Client: The target is a bacterial HPt domain-containing protein: MITDNDMPQGKKIIIRVDSDLEDLIPGFLENRRRDITAIFEALERSDYDYIAGTGHTMKGVGGGYGFDAITDIGGSIEAAAQQKDPVKIKHCLDELSNYLQCIEIVFEPG

The starting nanobody, numbered sequentially along its chain, is: QVQLVESGGGLVQVGGSLRLSCVVSGSIDGIYIMGWYRQAPGKRREMVADILNPDFTRYAGSVKGRFTISRDNAKKTSYLQMNNVKPEDTGVYYCRLLYIGSYWGQGTQVTVSS

Structure prediction before any mutation:
Amino acid sequence: MITDNDMPQGKKIIIRVDSDLEDLIPGFLENRRRDITAIFEALERSDYDYIAGTGHTMKGVGGGYGFDAITDIGGSIEAAAQQKDPVKIKHCLDELSNYLQCIEIVFEPG
Amino acid sequence: QVQLVESGGGLVQVGGSLRLSCVVSGSIDGIYIMGWYRQAPGKRREMVADILNPDFTRYAGSVKGRFTISRDNAKKTSYLQMNNVKPEDTGVYYCRLLYIGSYWGQGTQVTVSS
């Protein structure tokens, strides 16, 4: 897992995605960014059910687009929300944010 | 203990520009979101913009293309560059920090004169 403290400047994670999915990827990634903000707001109101549900959805959709790290982070968010652990949830959001900043999408024919 | 200090508010003519700043004092670490909200007289507080990082910014539709949010992580500061201001941009502008919970500044007045 790459964090801001340990990440080399300019390093990118290449994600190769079937070009048939190209139209869906920007929305998928934007939804993950919105999830970060939504989870921060849910933490403010202690809505761990919302956070767990969001983590569960993230876990379920990540692998379908080739984003295995999103699947793993989603599972970690779900588990942390079930434990009502806001510090661990914030750590997971940091991981997600760093991942989304480091990926580079390459579309390839199927 | 976390505190937010806004600056840069004031009087600006229609079509002009103004830059708001918000500095976070106190100890924070890891991920946080900085944002700007505003409240016009007789209206509810509304989101203007927020920023997690340069690749993730959000804007209210009414300010898109005219306002730019940015942040300097080393200074723990967010900036709201307000260009081509309109009378409807008048209001009290509040800095918000989303961390574990929310923190708010005391607000800075922006008045757009015609």
């Amino acid at each position: 897992m790459i964090t801001d403290n340990d990440m080399p400047q300019g390093k990118k994670i290449i994600i190769r995605v079937d070009s048939d999915l190209e139209d869906l990827i920007p929305g998928f990634l934007e939804n993950r960014r919105r999830d970060i903000t939504a989870i921060f707001e849910a933490l403010e109101r202690s809505d761990y059910d919302y956070i767990a549900g969001t983590g569960h959805t993230m876990k379920g959709v990540g692998g379908g687009y080739g984003f295995d790290a999103i699947t793993d982070i989603g599972g970690s968010i779900e588990a942390a929300a079930q434990q009502k652990d806001p510090v661990k949830i914030k750590h997971c959001l940091d991981e997600l944010s760093n991942y989304l900043q480091c990926i580079e999408i390459v579309f390839e024919p199927g | 203990q976390v505190q937010l200090v806004e600056s840069g508010g004031g009087l600006v003519q229609v079509g002009g520009s103004l830059r708001l700043s918000c500095v976070v004092s106190g100890s924070i670490d890891g991920i946080y979101i900085m944002g700007w909200y505003r409240q016009a007289p007789g209206k509810r507080r509304e989101m203007v913009a927020d920023i997690l990082n340069p690749d993730f910014t959000r804007y209210a539709g009414s300010v898109k293309g005219r306002f730019t949010i940015s942040r300097d992580n080393a200074k723990k500061t967010s900036y709201l560059q307000m260009n081509n201001v309109k009378p409807e941009d008048t209001g009290v502008y509040y800095c918000r920090l989303l961390y574990i919970g929310s923190y708010w500044g005391q607000g800075t007045q922006v008045t757009v004169s015609s």

Consultant: All structures and outcomes here are computed predictions, not laboratory measurements.

Client: Binder F56, in CDR2, rests against target R33. Is F56→Y a neutral change for predicted binding?

Consultant: Yes, about neutral. Tyrosine keeps R33 and also reaches target E30, but the added hydroxyl seems to buy little. The starting design remains the parent, the best so far, on which the next variant is built.

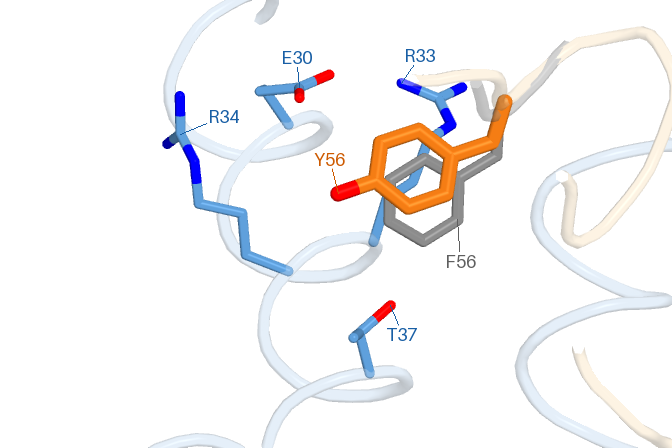
F56→Y near target E30, R33, R34 and T37, with the old side chain gray, the new one orange and target residues blue. The close-ups each come from a single predicted structure, whose polar contacts are dashed; the text counts only contacts that most of the models share.

Client: Binder S102, in CDR3, hydrogen-bonds to target E44. What's the verdict on S102→G?

Consultant: Favourable: predicted binding improves, and this becomes the parent. Glycine only grazes E44, while binder F56 gains contact with target L100, and binder I100 with target P86. The loop may settle differently, though the contacts don't establish why giving up a hydrogen bond helps.

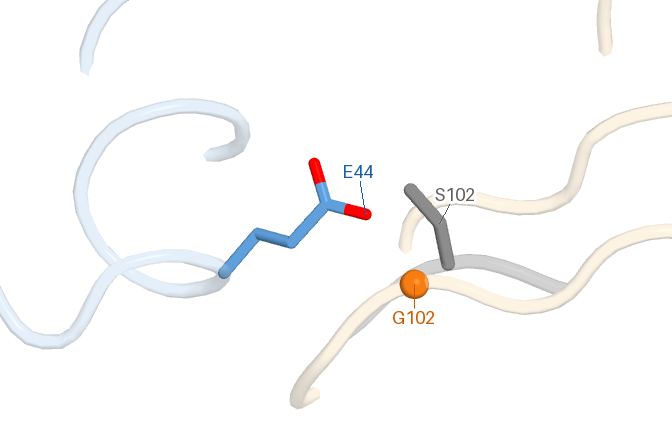
S102→G beside target E44.

Client: In CDR1, binder I31 touches target F40, K90, L93 and D94. Binder F56 meets target R33, I36 and L100, binder R58 forms a salt bridge with target E41, and binder G101 brushes target E44. Is I31→T + F56→L + R58→A + G101→I an upgrade over the parent?

Consultant: No, it's a predicted downgrade, and the nanobody docks differently. T31 touches target F40 and hydrogen-bonds to E44, L56 moves to target L43 and P86, A58 to target V87, and I101 to target Q101. No single swap can be blamed.

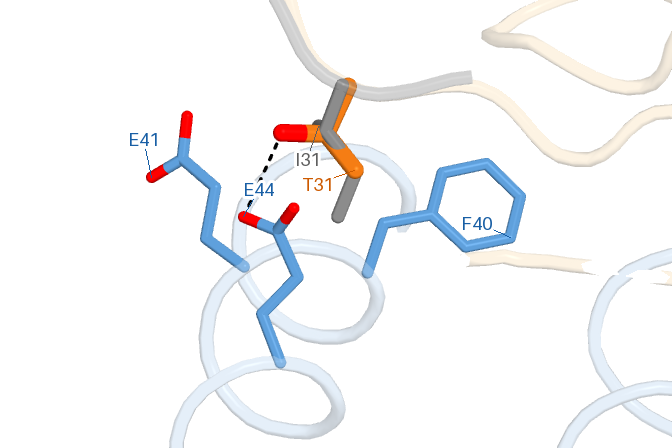
I31→T near target F40, E41 and E44, with the old binder laid onto the new pose.

Client: Is it true that R58→G alone, at the CDR2 residue paired with target E41, would leave binding unaffected?

Consultant: No, predicted binding drops sharply, and no reliable docking emerges. Glycine removes the positive charge facing E41 and loosens the backbone, so the salt bridge is plausibly an anchor.

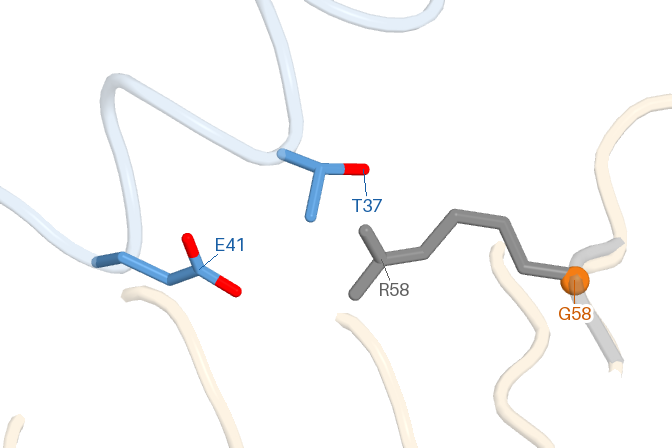
R58→G near target T37 and E41, with the variant laid onto the parent's pose.

Client: Binder L98, in CDR3, lies against target F40. Is L98→E a neutral change?

Consultant: No, it's predicted to be highly detrimental, leaving the placement uncertain. Glutamate would put a negative charge against an aromatic ring and near target E41 and E44, probably trading hydrophobic contact for repulsion.

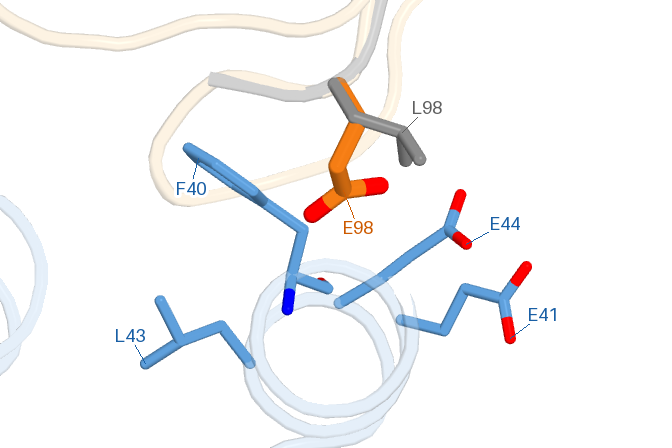
L98→E near target F40, E41, L43 and E44, with the variant laid onto the parent's pose.

Client: Binder D29 has a backbone hydrogen bond with target K90. Binder I31, I33 and L98 all touch target F40, with I33 also on target T37. What's the verdict on D29→N + I31→V + I33→E + L98→F?

Consultant: Very unfavourable, with much weaker predicted binding and no trustworthy pose. A charge at binder position 33, beside the F40 ring, is a chemical suspect, but this variant cannot separate the swaps.

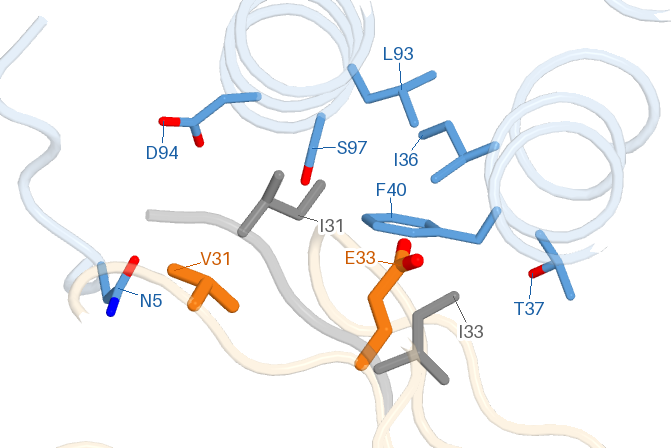
I31→V + I33→E near target I36, T37, F40 and L93, with the variant laid onto the parent's pose.

Client: Is L98→F by itself, replacing that leucine against target F40, an upgrade?

Consultant: No, it's a predicted downgrade, though milder than the combination. Phenylalanine keeps F40 and adds target E41. Being hydrophobic evidently isn't enough; the larger, rigid ring may fit less well than leucine.

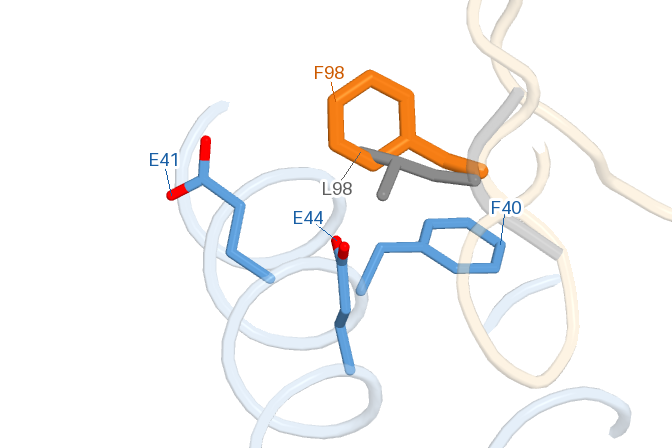
L98→F beside target F40, E41 and E44.

Client: Binder G102 is only lightly in contact with target E44. Is it true that G102→P would leave binding unaffected?

Consultant: No, predicted binding falls steeply. Proline and binder L98 both settle against E44, but binder I31 loses its packing with target K90, binder N53 leaves target Q101, and binder I100 leaves target V87. Proline restricts the backbone far more than glycine or serine, which may strain CDR3.

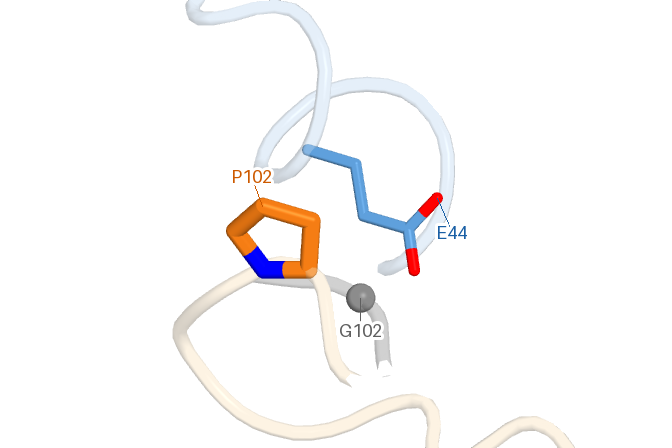
G102→P beside target E44.

Client: Binder I31 and L98 flank target F40, binder I100 touches target P86, V87 and K90, and binder G101 skims target E44. Is I31→F + L98→H + I100→S + G101→Y a neutral change?

Consultant: No, it's severely detrimental in the prediction, with no dependable binding arrangement. It adds bulk at binder positions 31 and 101 and makes 98 and 100 more polar. Crowding or lost hydrophobic contact could each contribute.

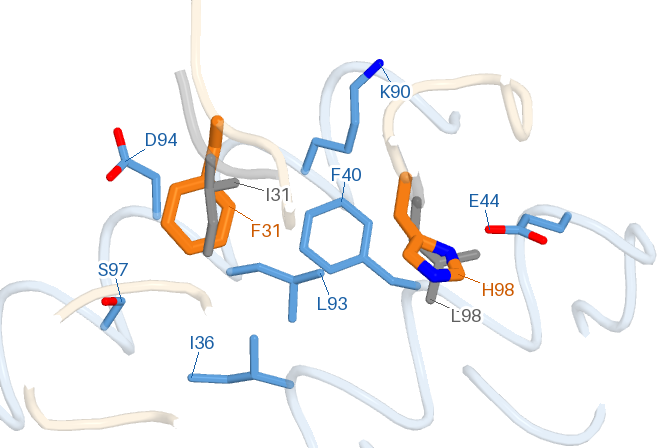
I31→F + L98→H near target I36, F40, E44, K90, L93 and D94.

Client: In the current parent, binder F56 touches target R33, I36 and L100. What's the verdict on F56→Y here?

Consultant: Neutral: predicted binding is about unchanged, so the parent stays. Tyrosine lies against target E30 and R33. Binder I31 gains backbone hydrogen bonds with target K90 and D94 and touches S97, but loses its K90 packing, and binder N53 leaves target Q101. Gains and losses seem to cancel.

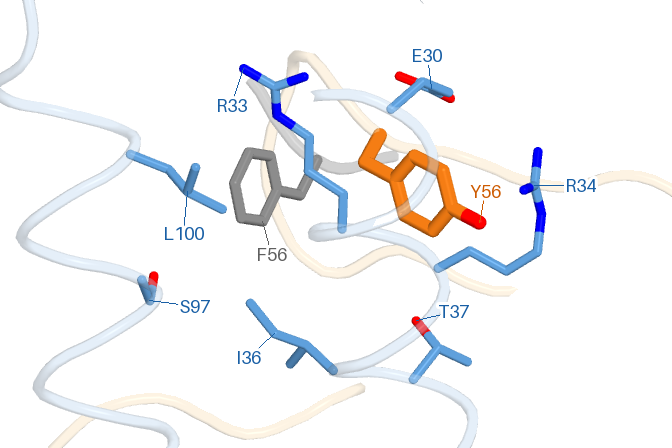
F56→Y near target E30, R33, R34, I36 and L100.

Client: Binder I31 sits among target F40, K90, L93 and D94. Is I31→V alone an upgrade?

Consultant: Yes, a predicted upgrade, and the new parent. Valine keeps target F40, L93 and D94, adds S97, and forms backbone hydrogen bonds with K90 and D94. A slightly smaller hydrophobic residue may let CDR1 seat more snugly, though similar bonds appeared with F56→Y without a gain. Elsewhere, binder F56 trades target L100 for R34, a few other contacts lapse, and binder D50 comes near the like-charged target E41.

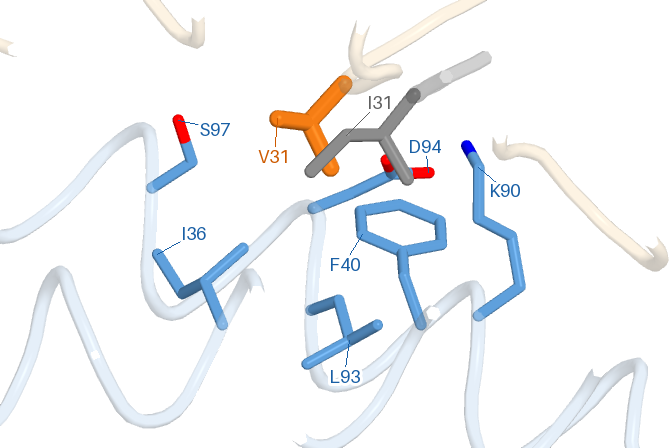
I31→V near target I36, F40, K90, L93, D94 and S97.

Client: Binder P54, in CDR2, has no consistent contact with the target. Is it true that P54→I would leave binding unaffected?

Consultant: Yes, essentially unaffected in the prediction. Isoleucine finds no lasting partner either, which probably explains the tolerance. The parent keeps proline.

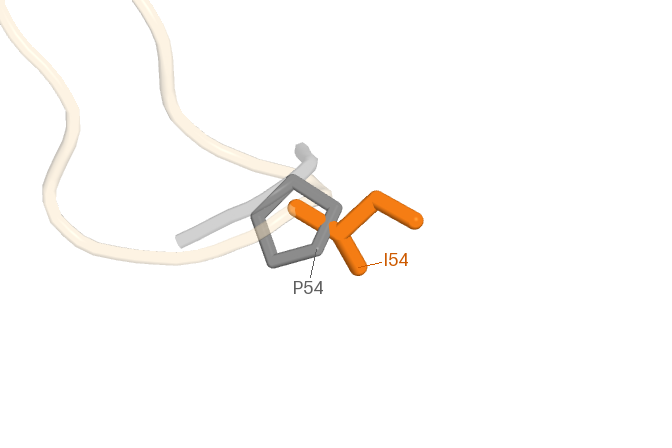
P54→I, with no target residue close enough to be drawn.

Client: Binder P54 is still off the target, binder F56 touches target E30, R33 and R34, binder Y99 rests on target K90, and binder G102 grazes target E44. Is P54→I + F56→Y + Y99→S + G102→S a neutral change?

Consultant: No, it's predicted to be beneficial, and the whole set carries forward. I54 reaches target T3, Y56 keeps the same partners, S99 only skims target F40 and K90, and S102 hydrogen-bonds to target E44 through backbone and side chain. Binder D55, L98 and I100 also pick up target R33, E41 and P86, respectively. No swap earns the credit alone. Since removing serine 102 helped earlier, its value probably depends on its surroundings.

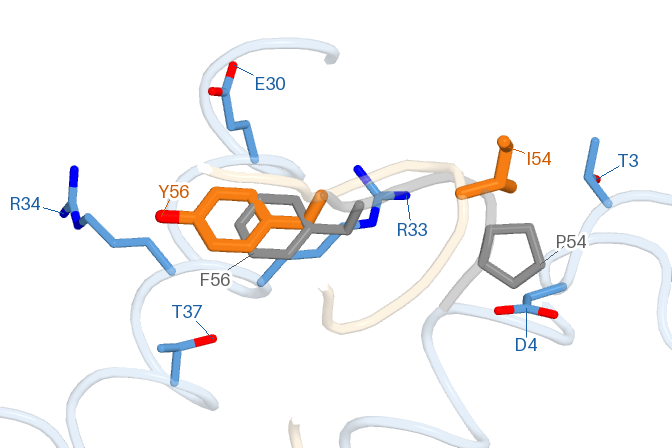
F56→Y + P54→I near target T3, D4, E30, R33, R34 and T37.

Client: Binder L52, in CDR2, nestles against target R33 and I36. What's the verdict on L52→S?

Consultant: Strongly unfavourable, with much weaker predicted binding. Serine makes only faint contact with target T37, and the pose shifts: binder V31 reaches target I36, binder I54 reaches target R33 and Q101, and binder D55 loses R33. Serine is probably too small and polar to cover the patch that leucine fills.

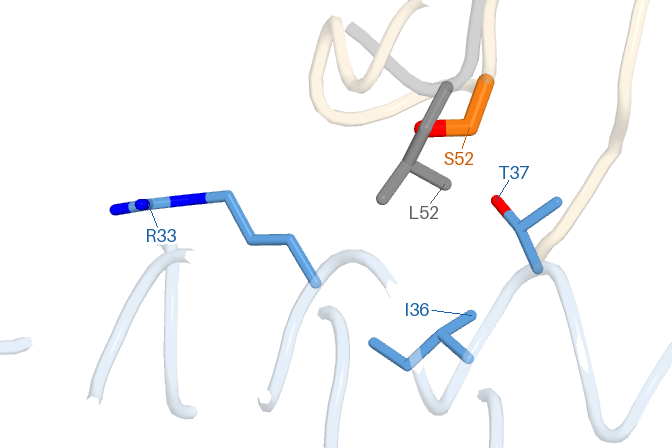
L52→S beside target R33, I36 and T37.

Client: Binder I100, in CDR3, leans on target P86 and K90. Is I100→G an upgrade?

Consultant: No, it's a large predicted downgrade. Glycine makes a backbone-to-backbone hydrogen bond with target E44, and binder S99 gains a backbone bond with target K90, but binder D29 and V31 lose theirs with K90. Isoleucine's hydrophobic bulk likely steadies this edge of the interface, and the new bonds don't compensate.

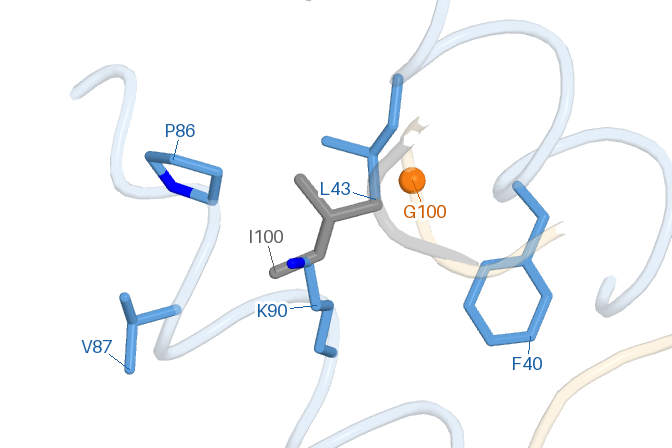
I100→G near target F40, L43, P86, V87 and K90.

Client: Binder I54 touches target T3, binder R58 pairs with target E41, binder L98 meets target F40, E41 and E44, and binder S99 brushes target F40 and K90. Is it true that I54→K + R58→K + L98→K + S99→I would leave binding unaffected?

Consultant: No, predicted binding drops heavily, and no convincing pose remains. Lysine at 98 might seem suited to the target's glutamates, but it would also put charge against F40. Lysine at 58 may not reproduce arginine's geometry. Neither idea is isolated here.

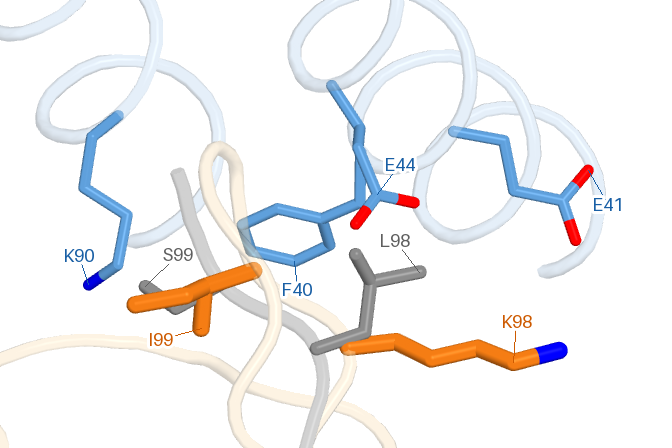
L98→K + S99→I near target F40, E41, E44 and K90, with the variant laid onto the parent's pose.

Client: Which design is best overall?

Consultant: The one carrying I31→V + P54→I + F56→Y + Y99→S relative to the start, with position 102 back to serine. Its predicted binding is far better than the starting design's, and its interface is modelled with confidence.

Its sequence is: QVQLVESGGGLVQVGGSLRLSCVVSGSIDGVYIMGWYRQAPGKRREMVADILNIDYTRYAGSVKGRFTISRDNAKKTSYLQMNNVKPEDTGVYYCRLLSIGSYWGQGTQVTVSS

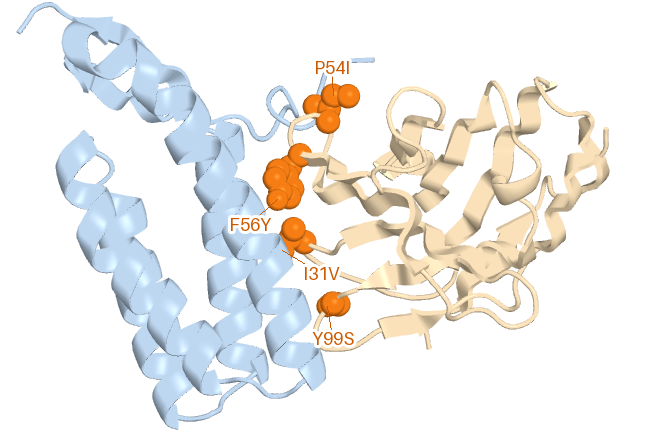
The whole final complex, with the target pale blue, the binder pale orange and side chains differing from the start as orange spheres.

Client: What does this target want from a binder?

Consultant: The predictions favor modest hydrophobic side chains around target F40: valine at binder position 31, leucine at 98 and the retained isoleucine at 33. They also favor binder L52 against target R33 and I36, and binder I100 against target P86 and K90.

Around that core, they favor positive partners for the target's glutamates: binder R58 for E41 and binder R96, which was never varied, for E44. The CDR1 backbone bonds to target K90 and D94. Binder position 102 accepts glycine or serine depending on context, 56 takes phenylalanine or tyrosine, and 54 takes proline or isoleucine.

On the binder, the predictions argue against a negative charge or a bulky ring at 98, proline at 102, and stripping down the side chains at 52, 58 or 100.